# Side-chain replacements in a minibinder against a SpoIIAA-like protein

The target is a SpoIIAA-like protein from Spirosomataceae.

Target sequence: MVQIETHFKCPVFSMKISGKTTQEDTRGYLSEMSKLIGKNENFGLLFDYPEGNLCRERGVIKLETTWFKHYRREFSKQCFGIAIVTKSFFMANVYHHIVQYLAKRTYGCPVNIFENRSDAQRWLMDLYLTPKQ

Starting binder sequence: MSEFLSDEEFAAGFAFMQAILNSISPDLSPRARAFLEEYPDRAARELKRLMREEGMSPDEAAAELRASTSDDLDRLDELLAE

Predicted starting complex, target first:
């Protein structure tokens, strides 16, 4: 399940991910991200995993991979930051440096991990208000 | 607090980490993928060893493991350059 929230005046696209993510869920949020890219404006992403897990239907990763391969250049230019929200001890304390490194290398923007949504939103707002070098 | 590092928490952490890595790096070389797939198990064994054999608390063991992360990132960087 992917719940999409775009209620901020700041250009942060938020997704709450719980239960099993289906191909239909995936096509839905990828369509919204395509629209963000089509506006030719910068945006931030917030991925919220309230259950501290990620379960995907077969074929979801291929849909995501295909989409990103198509939009790689635009995504790297327009996405100013990615925040991950999770209560997972391993993600926050053990793995976060590797996740941050790989995600930055793959997506071309800062990535950070937070235990609560408010801190993540504040961090993305700070990135939005601070010009890229 | 002891439940913080239960077998269930380790298993959940492994599954979550694998799912995130599959999202981030779908095009990794076999050697880079093997390194990333081995890392959670190595980290879990080291955390358990630090707590059981060195007498560290969970927070102390996590801090010790984080201090060694730069070597892991250097290794990963070498594999990604292949």
């Amino acid at each position: 399940m992917v719940q999409i929230e775009t209620h901020f005046k700041c250009p942060v696209f938020s997704m709450k991910i719980s239960g099993k993510t289906t191909q239909e869920d995936t096509r839905g949020y990828l369509s919204e991200m395509s629209k963000l890219i089509g506006k030719n404006e910068n945006f931030g992403l917030l991925f919220d995993y309230p259950e501290g897990n990620l379960c995907r239907e077969r074929g979801v990763i291929k849909l995501e991979t295909t989409w990103f391969k198509h939009y790689r250049r635009e995504f790297s230019k327009q996405c100013f930051g990615i925040a991950i929200v999770t209560k997972s001890f391993f993600m926050a304390n053990v793995y976060h440096h590797i996740v941050q490194y790989l995600a930055k290398r793959t997506y071309g923007c800062p990535v950070n991990i937070f235990e609560n949504r408010s801190d993540a939103q504040r961090w993305l707002m700070d990135l939005y208000l601070t010009p890229k070098q | 607090m002891s439940e913080f590092l239960s077998d269930e928490e380790f298993a959940a952490g492994f599954a979550f980490m694998q799912a995130i890595l599959n999202s981030i790096s779908p095009d990794l070389s076999p050697r880079a993928r093997a390194f990333l797939e081995e890392y959670p198990d190595r980290a879990a064994r080291e955390l358990k060893r630090l707590m059981r054999e060195e007498g560290m608390s969970p927070d102390e063991a996590a801090a010790e493991l984080r201090a060694s992360t730069s070597d892991d990132l250097d290794r990963l960087d070498e594999l990604l350059a292949e």

All structures here are predictions, and every binding outcome is computed from them rather than measured.

## Positions across the binder's three helices

The first candidate carries Arg66Leu in binder helix 3. The starting sequence, which serves as the working design, cannot be placed reliably on the target, so Arg66 has no assignable partners. Predicted affinity is lower with leucine. The candidate's placement is also uncertain, leaving no contacts to explain the loss.

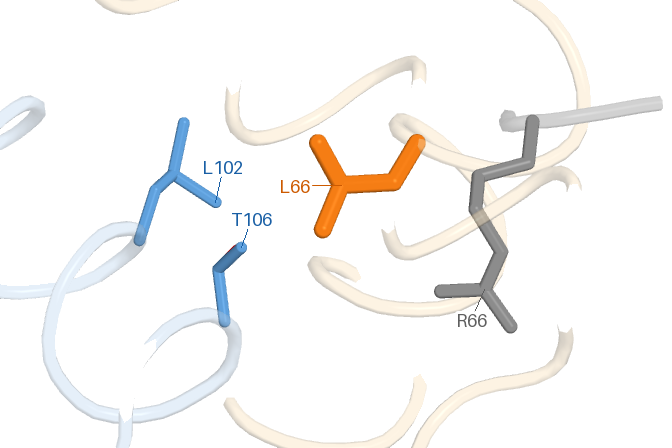
Arg66Leu near target Leu102 and Thr106, with the earlier binder overlaid on the new pose, the old side chain in gray, the new one in orange and target residues in blue. The close-ups each come from a single predicted structure, whose polar contacts are dashed; some don't hold up in repeat predictions, and the text doesn't count them.

Ile24Tyr/Pro58Met puts an aromatic ring in helix 1 and a flexible side chain in helix 3. The pair is predicted to impair binding. No dependable pose emerges, and the two effects cannot be separated.

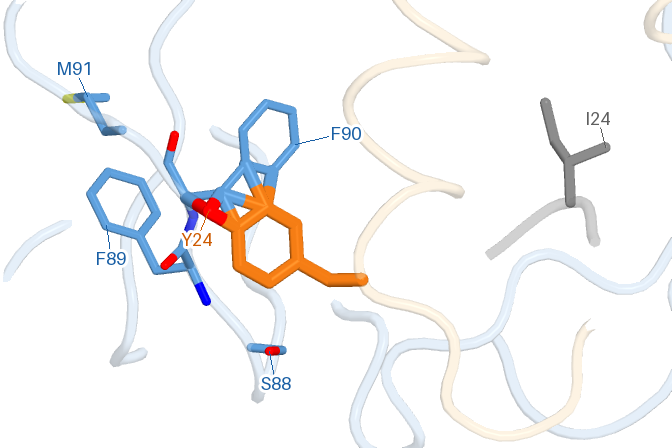
Ile24Tyr with target Ser88, Phe89, Phe90 and Met91, the earlier binder superimposed on the new pose.

Phe16Ala trims a helix 1 side chain to a methyl group. Computed binding goes down. Loss of hydrophobic surface is a plausible cause, although the complex is too uncertain to confirm it.

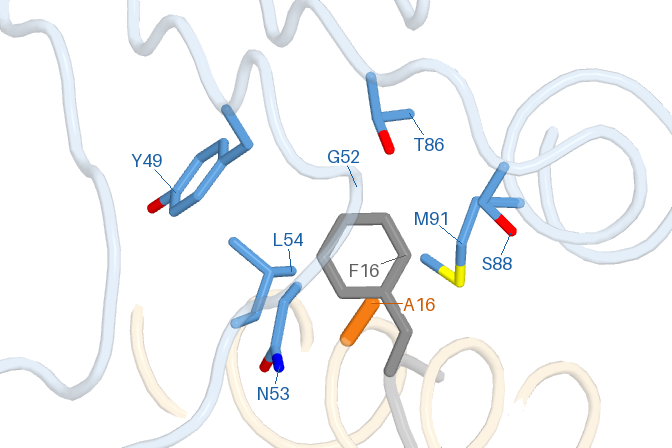
Phe16Ala among target Tyr49, Gly52, Asn53, Leu54, Thr86, Ser88 and Met91.

Met17Leu/Ser25Asn/Ala43Tyr/Leu65Ala alters all three helices and the loop after helix 1. This set is expected to reduce affinity. The binding geometry remains unresolved, and no single replacement can be blamed.

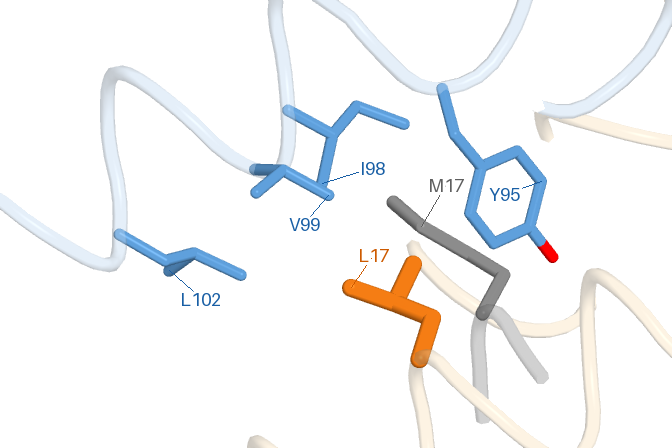
Met17Leu beside target Tyr95, Ile98, Val99 and Leu102, with the earlier binder overlaid.

Arg66Val/Leu76Asp removes a positive charge from helix 3 and adds a negative one. Predicted affinity is lower, again without a trustworthy pose. Both new residues favor helices less than those they replace, which may contribute.

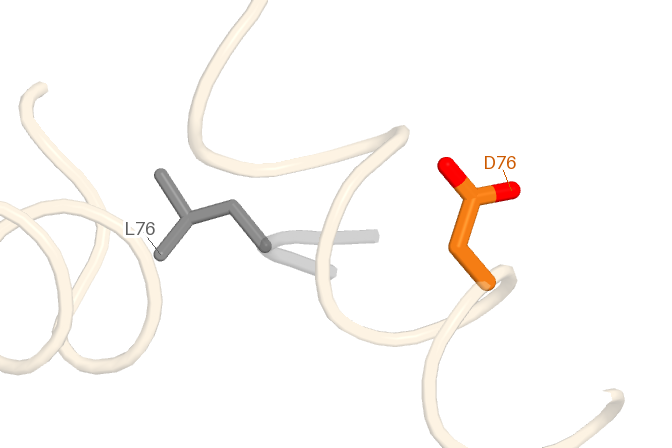
Leu76Asp with the earlier binder overlaid and no target residue near enough to draw.

Leu36Ala shortens an aliphatic side chain in helix 2. The replacement is predicted to diminish binding. With the placement in doubt, any lost packing could lie within the binder or against the target.

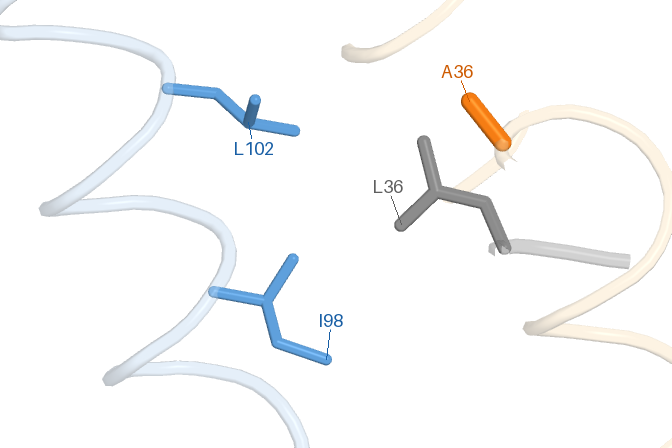
Leu36Ala near target Ile98 and Leu102.

Met17Ile exchanges an unbranched side chain in helix 1 for one that branches beside the backbone. Computed binding falls. Such branching can be awkward in a helix, but there are no reliable contacts against which to test that idea.

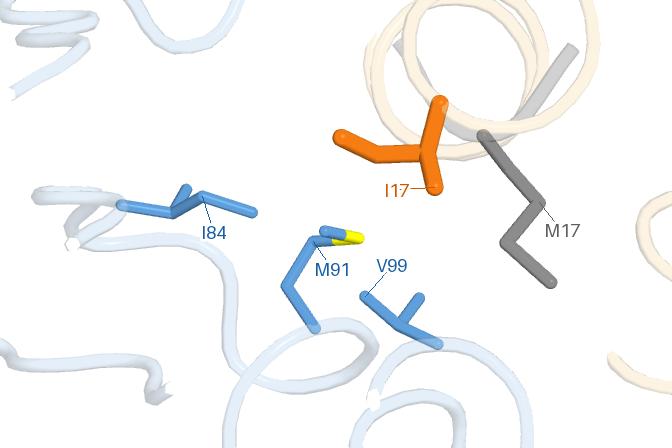
Met17Ile with target Ile84, Met91 and Val99, the earlier binder superimposed.

Glu9Leu/Phe10Ala/Pro58Tyr/Ala62Val redistributes hydrophobic bulk near the beginnings of helices 1 and 3. Predicted affinity is essentially unchanged, and the replacements are not kept. The pose is still ambiguous, and their effects may be small or may cancel.

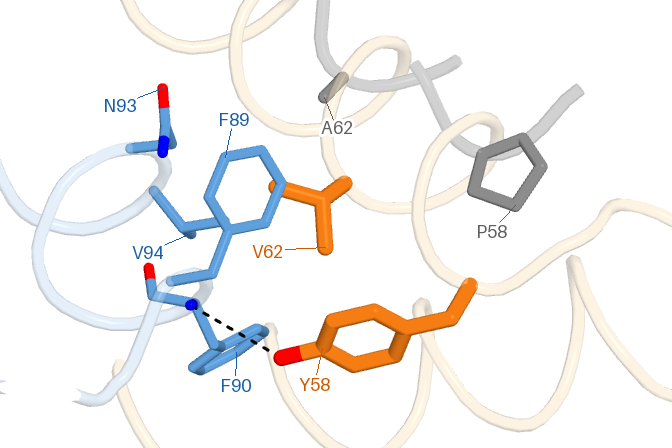
Ala62Val and Pro58Tyr near target Phe89, Phe90, Asn93 and Val94.

Phe16Tyr/Pro40Leu adds a hydroxyl to a helix 1 ring and removes a proline from helix 2. The combination is predicted to impair binding, for reasons the poorly defined complex does not reveal.

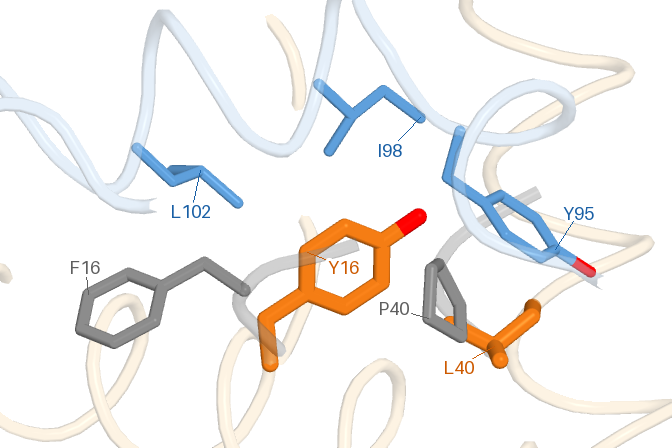
Phe16Tyr and Pro40Leu with target Tyr95, Ile98 and Leu102, the earlier binder overlaid.

Ala19Trp places a bulky indole in helix 1. It is expected to reduce affinity, so the starting sequence remains the working design. Crowding is a reasonable guess, though this candidate also lacks a settled position on the target.

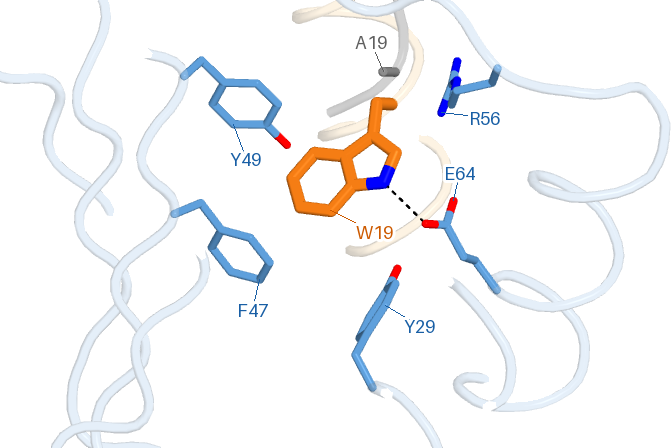
Ala19Trp among target Tyr29, Phe47, Tyr49, Arg56 and Glu64, with the earlier binder superimposed.

## The target surface from Phe89 to Arg105

Phe14Arg/Asn22Asp/Leu65Phe/Arg66Gln introduces two charges in helix 1, along with an aromatic ring and a neutral amide in helix 3. None of the outgoing residues has assignable contacts. Predicted affinity is much higher, and this candidate becomes the working design.

The modelled interface can now be read. Binder Phe65 rests against target Val94, while binder Gln66 hydrogen-bonds to the backbone of target Asn93 and lies against His96 and His97. In helix 1, Arg14 only grazes target Tyr95, and Asp22 only brushes target Arg56 and Ile61. The closer contacts belong to helix 3, suggesting that it helps seat the binder, but the gain can be credited only to the four replacements together.

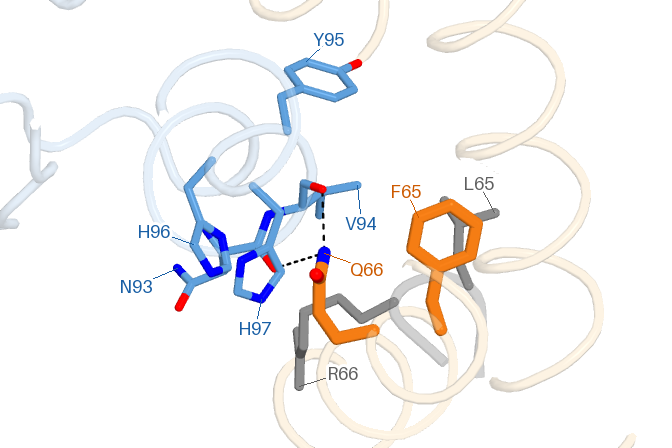
Arg66Gln and Leu65Phe beside target Asn93, Val94, Tyr95, His96 and His97.

The next candidate is Phe16Ser/Tyr39Leu/Pro40Phe/Leu80Tyr. In the working design, Phe16 nestles among target Tyr49, Gly52, Asn53, Leu54, Thr86, Ser88 and Met91. On helix 2, Tyr39 meets target Tyr95 and Ile98, and Pro40 meets the same Tyr95. On helix 3, Leu80 touches target Leu102 and Arg105. Computed binding goes down with these replacements.

Ser16 offers a hydrogen bond to target Asn53 in place of the ring's broad packing, and Leu39 retains only target Ile98. Phe40 adds target Ile98 and a backbone hydrogen bond to Tyr95, and Tyr80 adds target Tyr101, but other helix 3 contacts disappear. Emptying the site around binder position 16 is a likely cost, although this candidate does not isolate it.

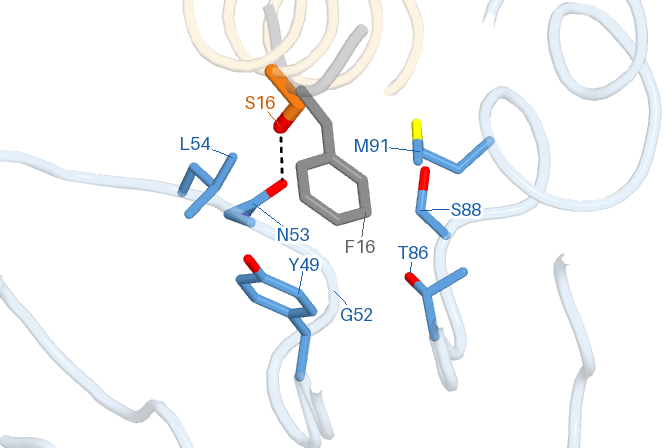
Phe16Ser among target Tyr49, Gly52, Asn53, Leu54, Thr86, Ser88 and Met91.

Glu9Phe/Ala62Leu changes a helix 1 glutamate that scarcely reaches target Phe90 and a helix 3 alanine that sits against target Phe89. The pair is predicted to diminish binding sharply.

Locally the changes look productive: Phe9 contacts target Phe90, and Leu62 spans target Phe89, Asn93 and Val94. Binder Asp27 even gains a salt bridge to target Arg72. However, binder Phe16 parts from target Tyr49, Gly52 and Asn53. The added bulk may shift the binder, so that new contacts come at the expense of more valuable ones.

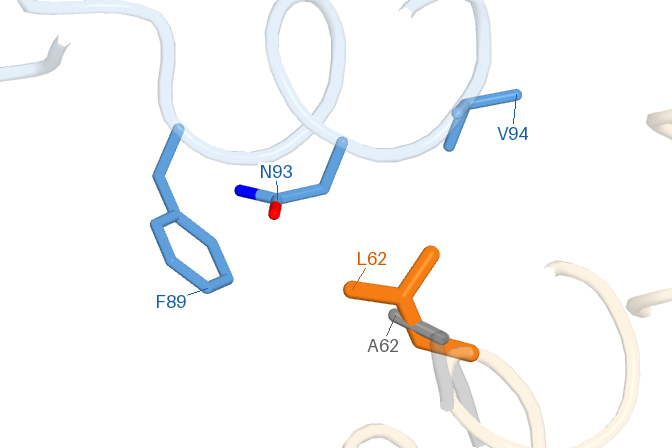
Ala62Leu against target Phe89, Asn93 and Val94.

## The target's Leu54 loop and Val94 helix

Ala19Val enlarges a helix 1 residue that touches target Leu54 and hydrogen-bonds through its backbone to target Arg56. Predicted affinity is lower. Valine keeps the Leu54 contact but loses the hydrogen bond. Binder Ile24 gains packing with target Thr106, while binder Phe16 again separates from target Tyr49, Gly52 and Asn53. There appears to be little room for more than a methyl group where helix 1 approaches this loop.

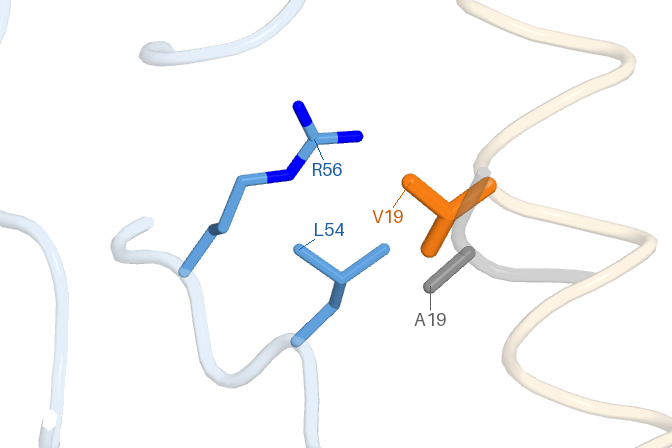
Ala19Val beside target Leu54 and Arg56.

Asp59Glu/Gln66Leu acts on helix 3, where Asp59 makes glancing contact with target Phe89, and Gln66 bonds to the backbone of target Asn93 while touching His96 and His97. The pair is predicted to improve binding and is carried into the working design.

Glu59 remains at the fringe of target Phe89. Leu66 gives up the hydrogen bond but fits against target Asn93, Val94, His96 and His97, and binder Ile24 now reaches target Val99. Broader nonpolar packing may outweigh the lost bond, though a contribution from Glu59 cannot be excluded. Leucine at position 66 lowers predicted affinity in the starting sequence, so any benefit probably depends on its surroundings, perhaps the neighboring Phe65.

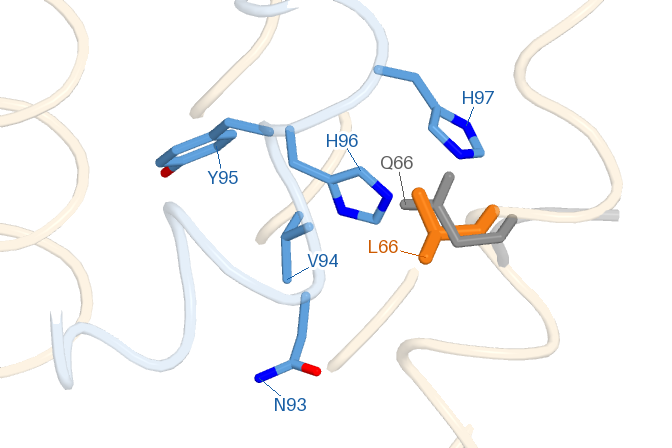
Gln66Leu with target Asn93, Val94, Tyr95, His96 and His97.

Glu9Phe/Ala43Trp puts aromatic rings at two lightly engaged positions: Glu9 skims target Phe90, and Ala43, in helix 2, skims target Val94. Computed binding drops steeply, and the binder can no longer be placed with confidence. Tryptophan may be too large for its site. Yet Glu9Phe also occurs in the sharp loss with Ala62Leu, so either replacement, or both, could be responsible.

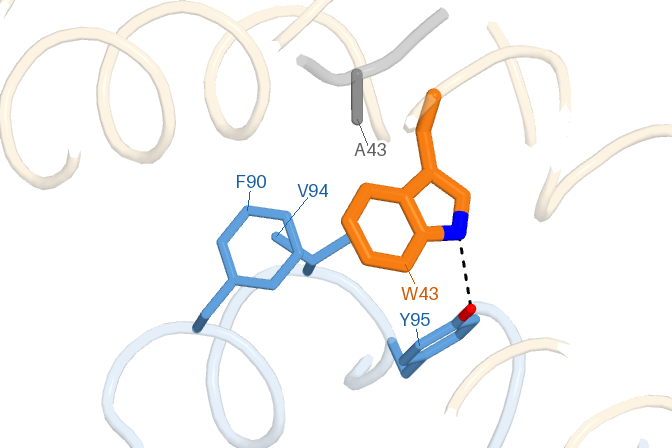
Ala43Trp near target Phe90, Val94 and Tyr95.

Ala19Val is next applied to the working design containing Glu59 and Leu66, where Ala19 still touches target Leu54 and bonds through its backbone to target Arg56. Here it is expected to reduce affinity greatly. Val19 leans on target Arg56 but keeps neither of alanine's interactions. Binder Ile24 again gains target Thr106, while binder Phe16 loses target Tyr49, Asn53 and Thr86. A similar disturbance in two backgrounds strengthens the inference that bulk at position 19 displaces helix 1.

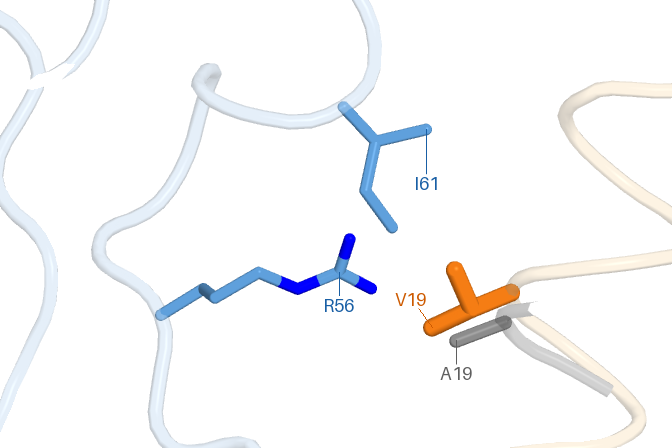
Ala19Val with target Arg56 and Ile61, the earlier binder overlaid on the new pose.

Met17Leu replaces a helix 1 methionine that contacts target Tyr95 and Ile98. It is predicted to boost binding and is kept. Leu17 retains only the Tyr95 contact, so added packing does not explain the gain. Leucine is less flexible than methionine and suits a helix better than isoleucine, which may help. Its earlier appearance in an unfavorable candidate involves a different background and three other replacements, whereas here its effect is isolated.

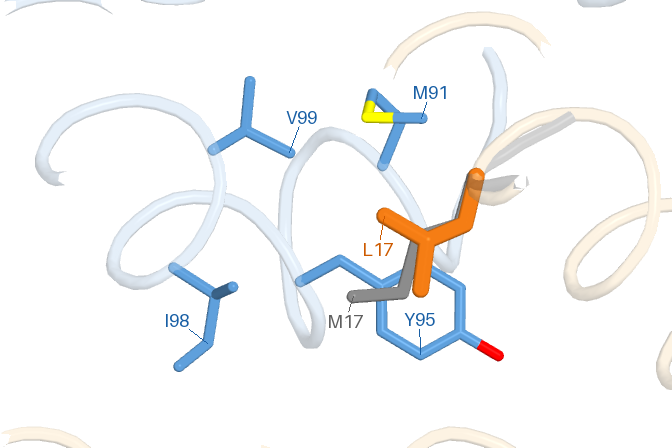
Met17Leu among target Met91, Tyr95, Ile98 and Val99.

## The interface as a whole

This working design ranks highest in the series, with a confidently modelled interface and far higher predicted affinity than the starting sequence. It differs from the start by Phe14Arg/Met17Leu/Asn22Asp/Asp59Glu/Leu65Phe/Arg66Leu.

Final binder sequence: MSEFLSDEEFAAGRAFLQAILDSISPDLSPRARAFLEEYPDRAARELKRLMREEGMSPEEAAAEFLASTSDDLDRLDELLAE

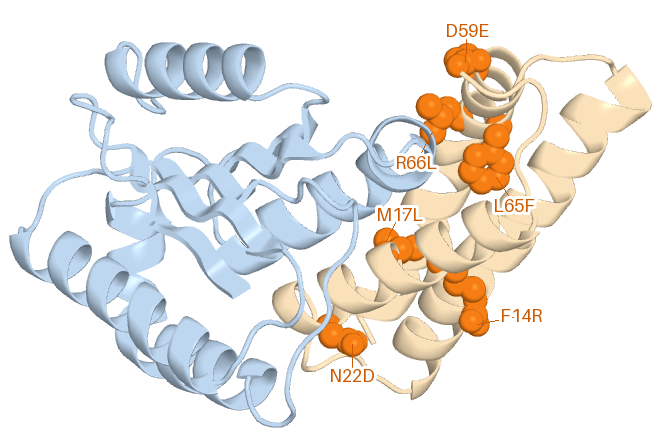
The whole final complex, with the target in pale blue, the binder in pale orange and side chains that differ from the start as orange spheres.

The predictions favor a closely fitted, largely hydrophobic interface. On binder helix 1, they favor phenylalanine at 16 to fill the site around target Tyr49, Leu54 and Met91, leucine at 17 against target Tyr95, and alanine at 19, whose small size appears to let the backbone bond to target Arg56. On helix 3, they favor Phe65 with Leu66 over target Val94, His96 and His97, although each enters the design alongside other replacements.

Other nonpolar binder residues extend the modelled interface. Leu5 and Phe10 meet target Phe90, Tyr39 and Pro40 cover target Tyr95, and Ile24, Leu36, Leu73 and Leu76 gather around target Ile98 and Leu102. Hydrogen bonds join binder Ser23 to target Arg56 and Glu64, and binder Asp77 to target Tyr101, though no candidate tests their importance.

The predictions argue against shrinking binder Phe16 or Leu36, enlarging Ala19, or placing isoleucine at 17. Bulky replacements at 9, 43 and 62 also warrant caution, on evidence from combinations only. Above all, they disfavor changes that pull binder Phe16 away from its target partners, even when new contacts appear elsewhere.